Fitting a helical minibinder to an aromatic surface with charged borders

The site on the cyclophilin TM1367-like domain-containing protein poses a problem of mixed chemistry. Its strands present tryptophan and tyrosine rings, while the adjoining loops offer hydrophobic side chains, exposed backbone and charges of both signs. A binder must cover the nonpolar surface while accommodating the polar groups around it. Here a 68-residue minibinder meets the site with two helices, and each mutant is made from and compared with the working design, the best one so far. All structures and effects on binding described here are predicted by computation, not measured.

Target sequence: MRIRILWPAGQAVATLWSTPTSAALWEALPIAASASTWGEEVYFGTPVSVPREDDARQVVEPGTVAFWTDGDSLALPYGPTPISYGNEYRPASACNVLGELDGDPQVLRTVRNGDPIRVERA

Starting binder sequence: QREFFVEQIAEGKRENIRKMIDALRAAAEEAEERGESPEAVEERLEKIREDFREQKRRYARQLREVLQ

This is the structural model for those sequences.
Amino acid sequence: MRIRILWPAGQAVATLWSTPTSAALWEALPIAASASTWGEEVYFGTPVSVPREDDARQVVEPGTVAFWTDGDSLALPYGPTPISYGNEYRPASACNVLGELDGDPQVLRTVRNGDPIRVERA
Amino acid sequence: QREFFVEQIAEGKRENIRKMIDALRAAAEEAEERGESPEAVEERLEKIREDFREQKRRYARQLREVLQ
């Protein structure tokens, strides 16, 4: 599964793995939301609400596409957040891991808080 | 009207998320100022997460009531 993420200053493509969460997200696309930033992480709400999966992780790799179950949100970390130790990529709480961005995650630094953001099937 | 209440509940959920994020940041900053161990900091953060989850459950109950 591949998705496209679009905001005013750019876009990114991601490859999603087959998981219960990624399947639920796929069925809900397209999604339109307002982006939020939190340190070097972009997040935004979705209509998807799913339980935490057994392999959910709090610390992820840069460019991970994650689903933050406490916030029913996609989370796109590209660097440290306010609760990170050192240079780790640490969402607010554990996330279901859905896949990864196909390109350089630093493109996400161009997202501004409040930007319209969309997710579509690619 | 049902649609109006659903939107009001959704706005409350978004505000609750913002409050959680702000609370986590504030707790991490305070813990750093006090020199707290990573374990103590994580315990404080998890208490904030549990409080947020309780509020999230409350919004879920309200939405069910509106939709029945």

The first mutant combines Ile17 to Ser, Arg49 to Tyr and Lys56 to Glu in the binder, and is expected to be a much weaker binder. Originally, Ile17 rests on target Trp68 and Gly71, Arg49 hydrogen-bonds to the backbone of target Ala92, and Lys56 pairs with target Asp72. The mutant cannot be placed reliably. Lost hydrophobic cover and a reversed charge are plausible causes, but they cannot be separated.

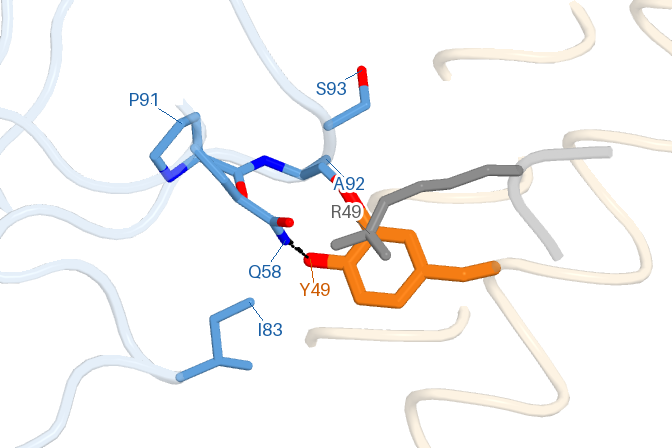
Binder Arg49 to Tyr, with the old side chain in gray, the new one in orange, and target Gln58, Ile83, Ala92 and Ser93 in blue. Here and below, any dashes link polar atoms that lie close in one sampled model; only those that persist from model to model count as bonds in the text.

Changing binder Arg25 to Val and Arg49 to Val is predicted to weaken binding greatly. The arginines lie against target Pro82 and Ser93, respectively, and no dependable arrangement emerges for the valines. A valine side chain cannot supply the hydrogen bond to target Ala92, which may be part of the cost.

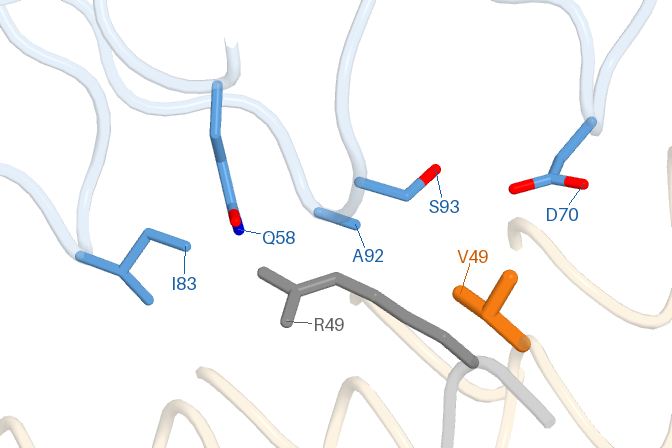
Binder Arg49 to Val, with target Asp70, Ala92 and Ser93.

The binder substitutions Ala28 to Val, Val41 to Ala and Arg53 to Trp are together strongly disfavored by the calculation. Beforehand, Ala28 meets target Ile83, Val41 grazes target Tyr85, and Arg53 forms a salt bridge with target Asp70. The new contacts are uncertain, although neutral tryptophan cannot preserve that ion pair.

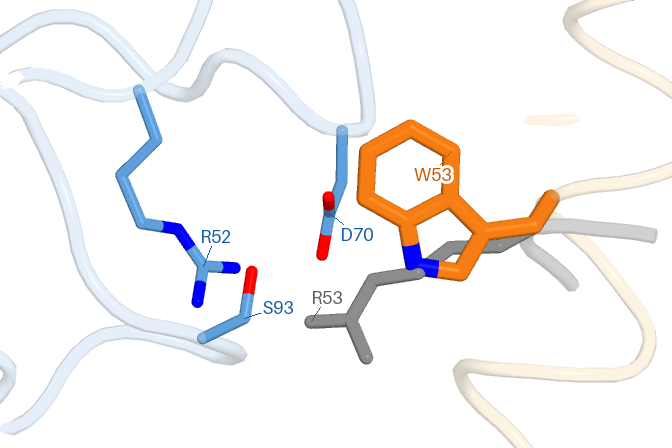
Binder Arg53 to Trp, with target Arg52, Asp70 and Ser93.

With Pro38 to Met and Arg53 to Phe, the binder is far inferior by the score. Pro38 had touched target Tyr85, and the mutant has no trustworthy docked position. Like the preceding mutant, it replaces a cationic partner of target Asp70 with a ring, suggesting a shared cause.

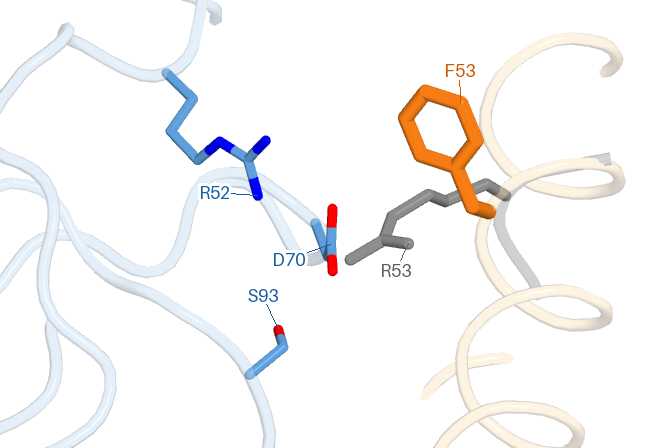
Binder Arg53 to Phe, with target Arg52, Asp70 and Ser93.

On its own, binder Arg49 to Val is predicted to weaken binding. This second-helix position gives up its hydrogen bond to target Ala92 and its contact with target Ser93, touching target Asp70 instead. Contacts on the first helix also shift, with binder Ile21 leaving target Trp38 and meeting target Tyr43. The arginine therefore seems to help set how the whole binder sits.

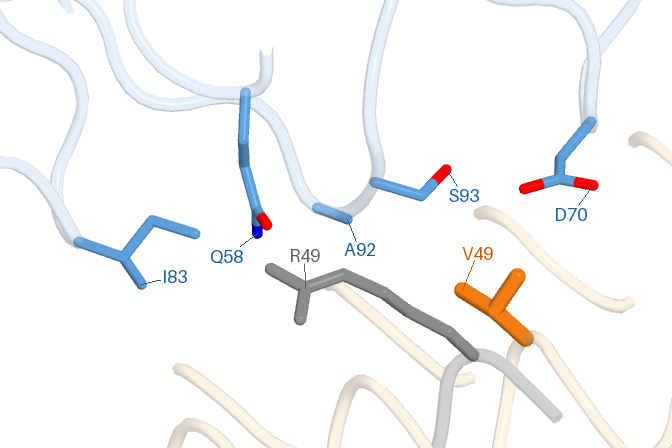
Binder Arg49 to Val, with target Gln58, Asp70, Ile83, Ala92 and Ser93.

A mutant carrying Ile17 to Leu and Arg57 to Ala is expected to be a weaker binder. Leucine covers target Trp68 and Gly71 as isoleucine did, binder position 57 makes no lasting contact in either form, and binder Glu42 gains a hydrogen bond to target Tyr85. These contacts do not explain the loss.

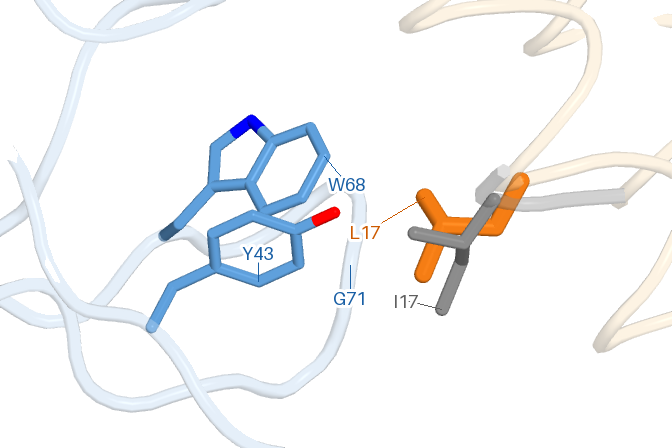
Binder Ile17 to Leu, with target Tyr43, Trp68 and Gly71.

Pairing binder Arg25 to Ala with Pro38 to Arg is favored by the calculation, and both substitutions enter the working design. Ala25 retains the contact with target Pro82, so a methyl group appears sufficient there, and Arg38 takes over the contact with target Tyr85. Binder Glu42 gains a hydrogen bond to that tyrosine, but this also appeared in the preceding mutant and is no guarantee of improvement. Neither substitution can be credited alone.

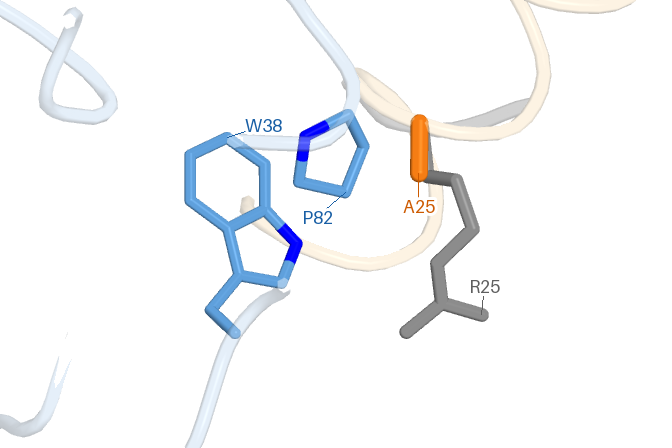
Binder Arg25 to Ala, with target Trp38 and Pro82.

In the binder's first helix, Ile21 to His is predicted to strengthen binding, and is carried forward. Isoleucine lay against target Trp38 and Trp68. Histidine keeps both contacts, and the backbone hydrogen bond to target Trp38, while also reaching target Tyr43 and Ala92. Binder Ile17 now meets that tyrosine too. A compact, flat ring with polar nitrogens plausibly suits aromatic neighbors that bear polar groups of their own.

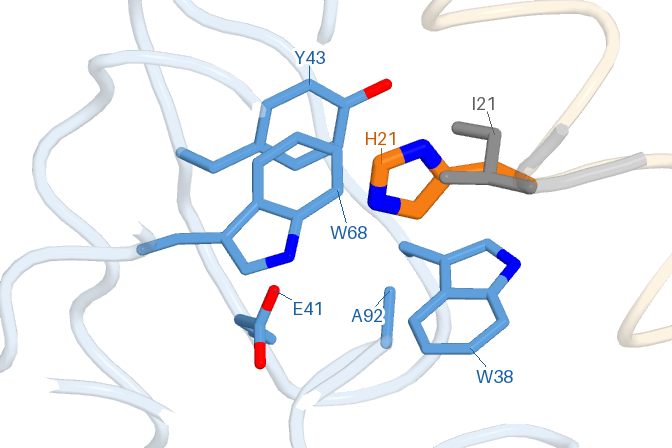
Binder Ile21 to His, with target Trp38, Tyr43, Trp68 and Ala92.

The substitution Arg53 to Glu leaves the binder inferior by the score. Arginine sat near the like charge of target Arg52 but paired with target Asp70. Glutamate instead sets a negative charge beside that aspartate, and binder Lys56 loses its hydrogen bond to the aspartate's backbone. Complementing the acid apparently matters more than avoiding the nearby base.

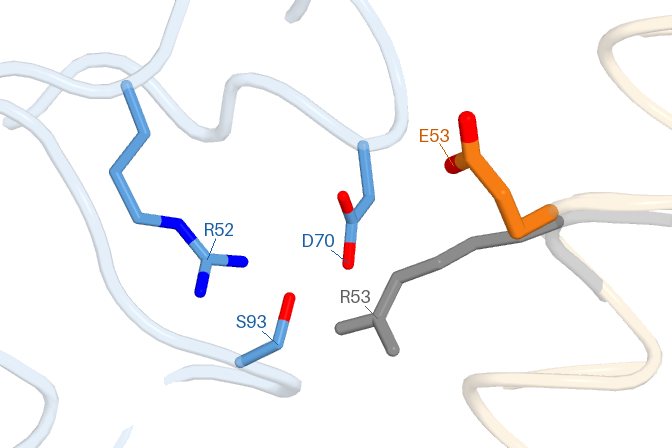
Binder Arg53 to Glu, with target Arg52, Asp70 and Ser93.

Together, binder His21 to Tyr, Ala28 to Met and Arg49 to Ala are predicted to weaken binding sharply. Tyrosine keeps histidine's neighbors, and methionine extends from target Ile83 to target Tyr85, while binder Glu42 loses its hydrogen bond to the latter. Ala49 no longer holds target Ala92 or Ser93. That loss fits the earlier valine result, although the two enlarged side chains may also contribute.

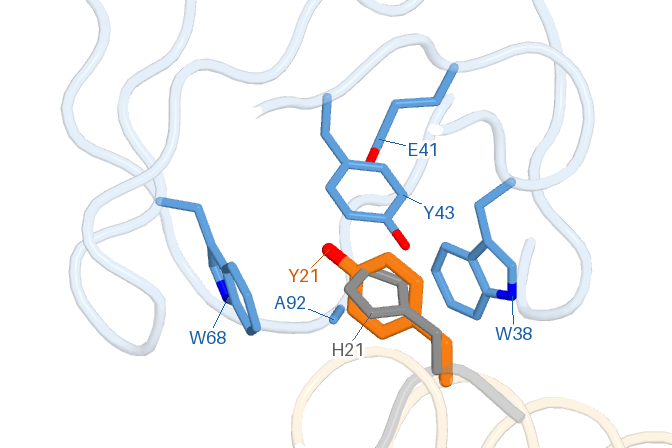
Binder His21 to Tyr, with target Trp38, Tyr43, Trp68 and Ala92.

The mutant with Ile17 to Met, Met20 to Asn and Phe52 to Ser is expected to be a weaker binder. Met17 stays on target Trp68 and Gly71 but misses target Tyr43. Asn20 gives up methionine's contacts with target Trp68 and Ala92, and Ser52 only brushes target Asp70, where phenylalanine had rested. Thinner hydrophobic cover over the aromatic patch is a reasonable explanation.

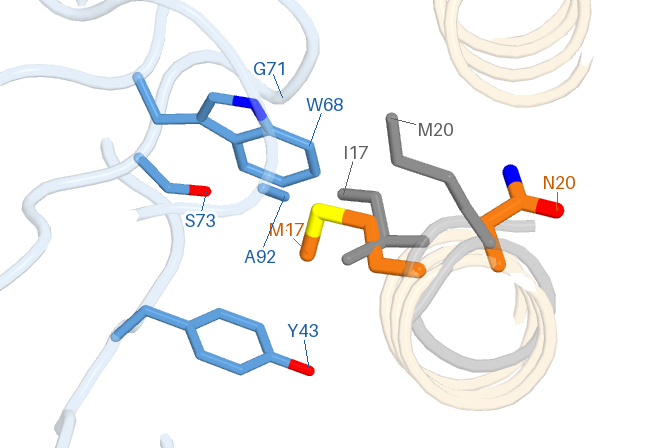
Binder Ile17 to Met and Met20 to Asn, with target Tyr43, Trp68, Gly71 and Ala92.

Introducing His21 to Phe and Leu24 to Trp into the binder is heavily disfavored by the calculation. Phenylalanine retains histidine's partners, while position 24 stays on target Ala92 but exchanges target Trp38 for Trp68. So modest a change in contacts hardly explains so large an effect. Crowding by the larger rings or loss of histidine's polarity may be responsible.

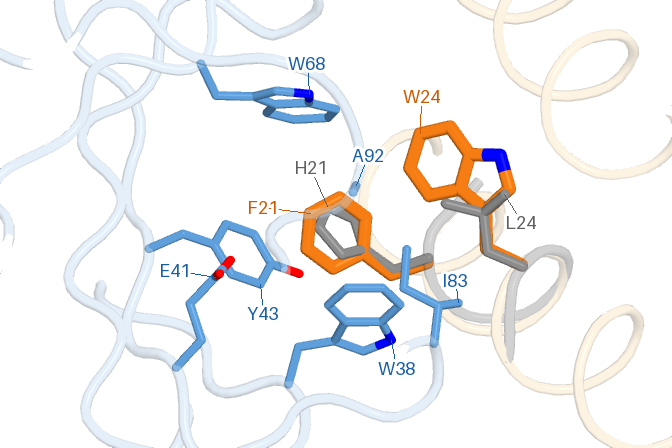
Binder His21 to Phe and Leu24 to Trp, with target Trp38, Tyr43, Trp68 and Ala92.

A binder bearing Phe5 to Gln, Arg18 to Glu and Phe52 to Ser is superior by the score, and becomes the working design. Positions 5 and 18 have no persistent target contact before or after, and Ser52 gives up the contact with target Asp70. Binder His21 gains a hydrogen bond to target Tyr43, while binder Lys56 loses one to the backbone of target Asp70. The benefit may be indirect and cannot be assigned to one substitution. Since Ser52 is tolerated here, the earlier loss in its presence more likely arose at binder positions 17 or 20.

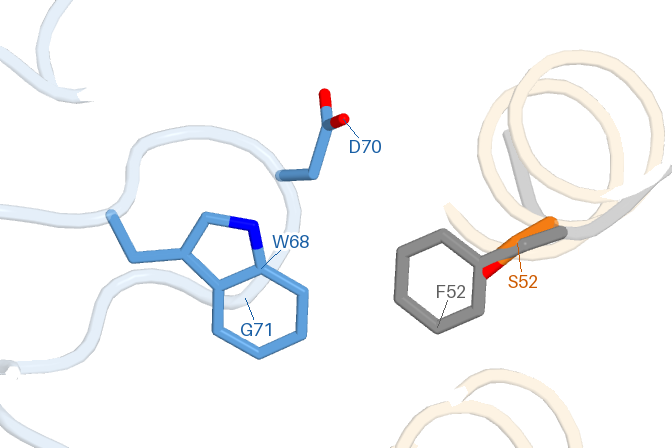
Binder Phe52 to Ser, with target Trp68, Asp70 and Gly71.

Binder Lys13 to Gln, Val41 to Leu and Gln55 to Arg are predicted to leave binding essentially unchanged, and are not retained. Positions 13 and 55 make no sustained contact, and leucine skims target Tyr85 just as valine did, consistent with peripheral roles.

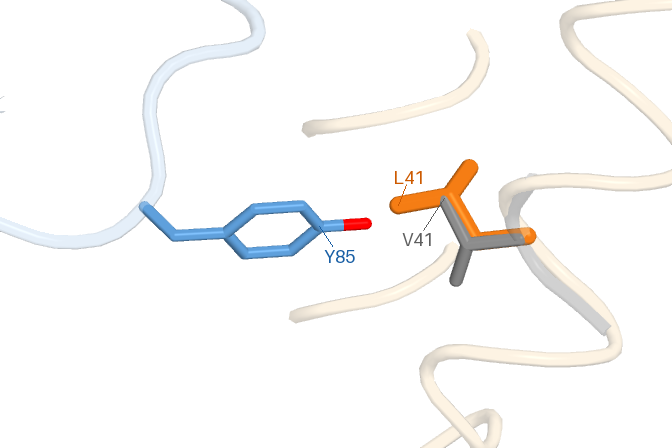
Binder Val41 to Leu, with target Tyr85.

Combining binder Met20 to Ala with Glu32 to Arg is disfavored by the calculation. Alanine scarcely reaches target Trp68, which methionine had covered. Position 32, previously unengaged, hydrogen-bonds to the backbone of target Pro82, and binder Glu18 bonds to target Ser36 and Tyr43 as binder His21 loses its bond to that tyrosine. The added polar contacts apparently fail to repay what is lost at the aromatic patch.

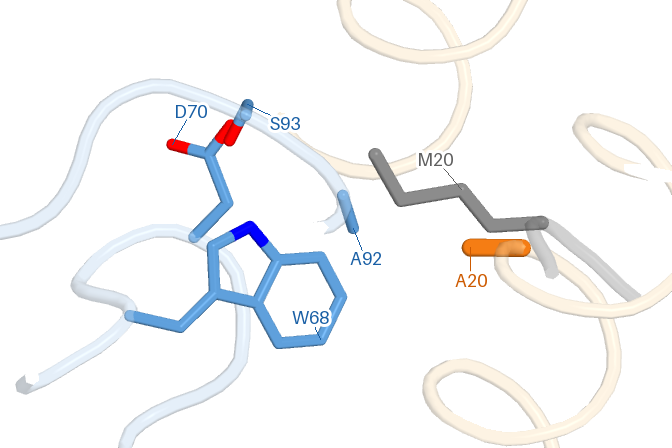
Binder Met20 to Ala, with target Trp68, Asp70, Ala92 and Ser93.

With Leu24 to Tyr and Arg38 to Val, the design is expected to be a much weaker binder. Tyr24 still meets target Trp38 and Ala92, and Val38 still meets target Tyr85, but binder His21 loses contact with target Ala92. A large ring at position 24 may disturb its neighbor, though the valine's share is unknown.

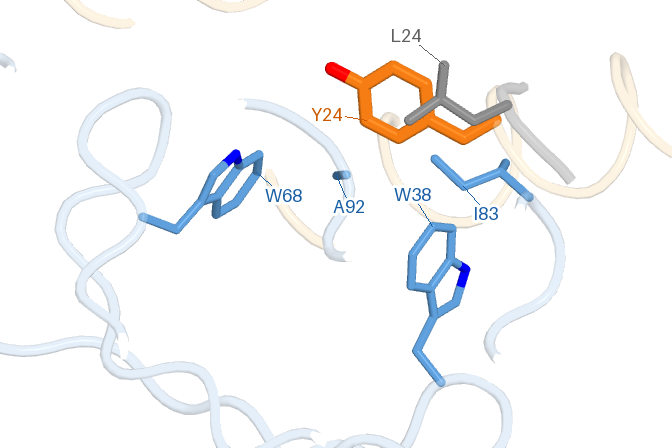
Binder Leu24 to Tyr, with target Trp38, Trp68, Ile83 and Ala92.

The best design overall carries Phe5 to Gln, Arg18 to Glu, Ile21 to His, Arg25 to Ala, Pro38 to Arg and Phe52 to Ser. Its interface is modelled with confidence, and it is expected to be a far stronger binder than the starting design.

Final binder sequence: QREFQVEQIAEGKRENIEKMHDALAAAAEEAEERGESREAVEERLEKIREDSREQKRRYARQLREVLQ

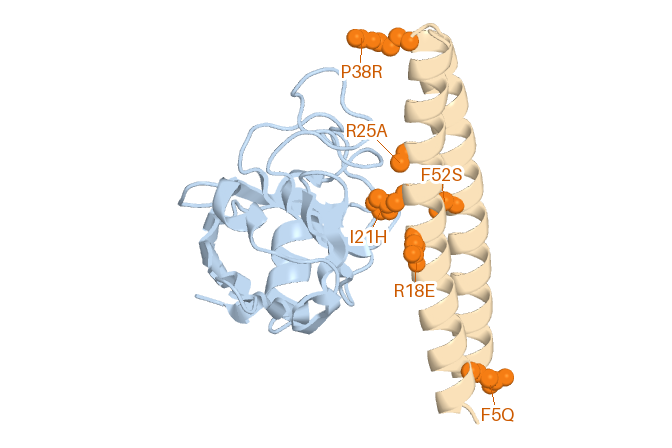
The final complex, with the target in pale blue, the binder in pale orange, and side chains that differ from the start as orange spheres.

For this target, the predictions favor a first helix that covers target Trp38, Tyr43 and Trp68 with medium-sized hydrophobic side chains, binder Ile17, Met20 and Leu24, around the small polar ring of His21. Alanines at binder positions 25 and 28 suffice against target Pro82 and Ile83. On the second helix, the predictions favor long, basic side chains: Arg49 for the backbone of target Ala92, and Arg53 for target Asp70. The best design also pairs binder Lys56 with target Asp72 and binder Glu42 with target Arg90, and rests binder Arg38 and Leu45 on target Tyr85 and Ile83. Single substitutions support His21 and argue against valine at binder position 49 or an acid at 53. Less directly, the combined mutants caution against larger rings at binder positions 21 and 24, short side chains at 20, aromatics at 49 and 53, and charge reversal at 56.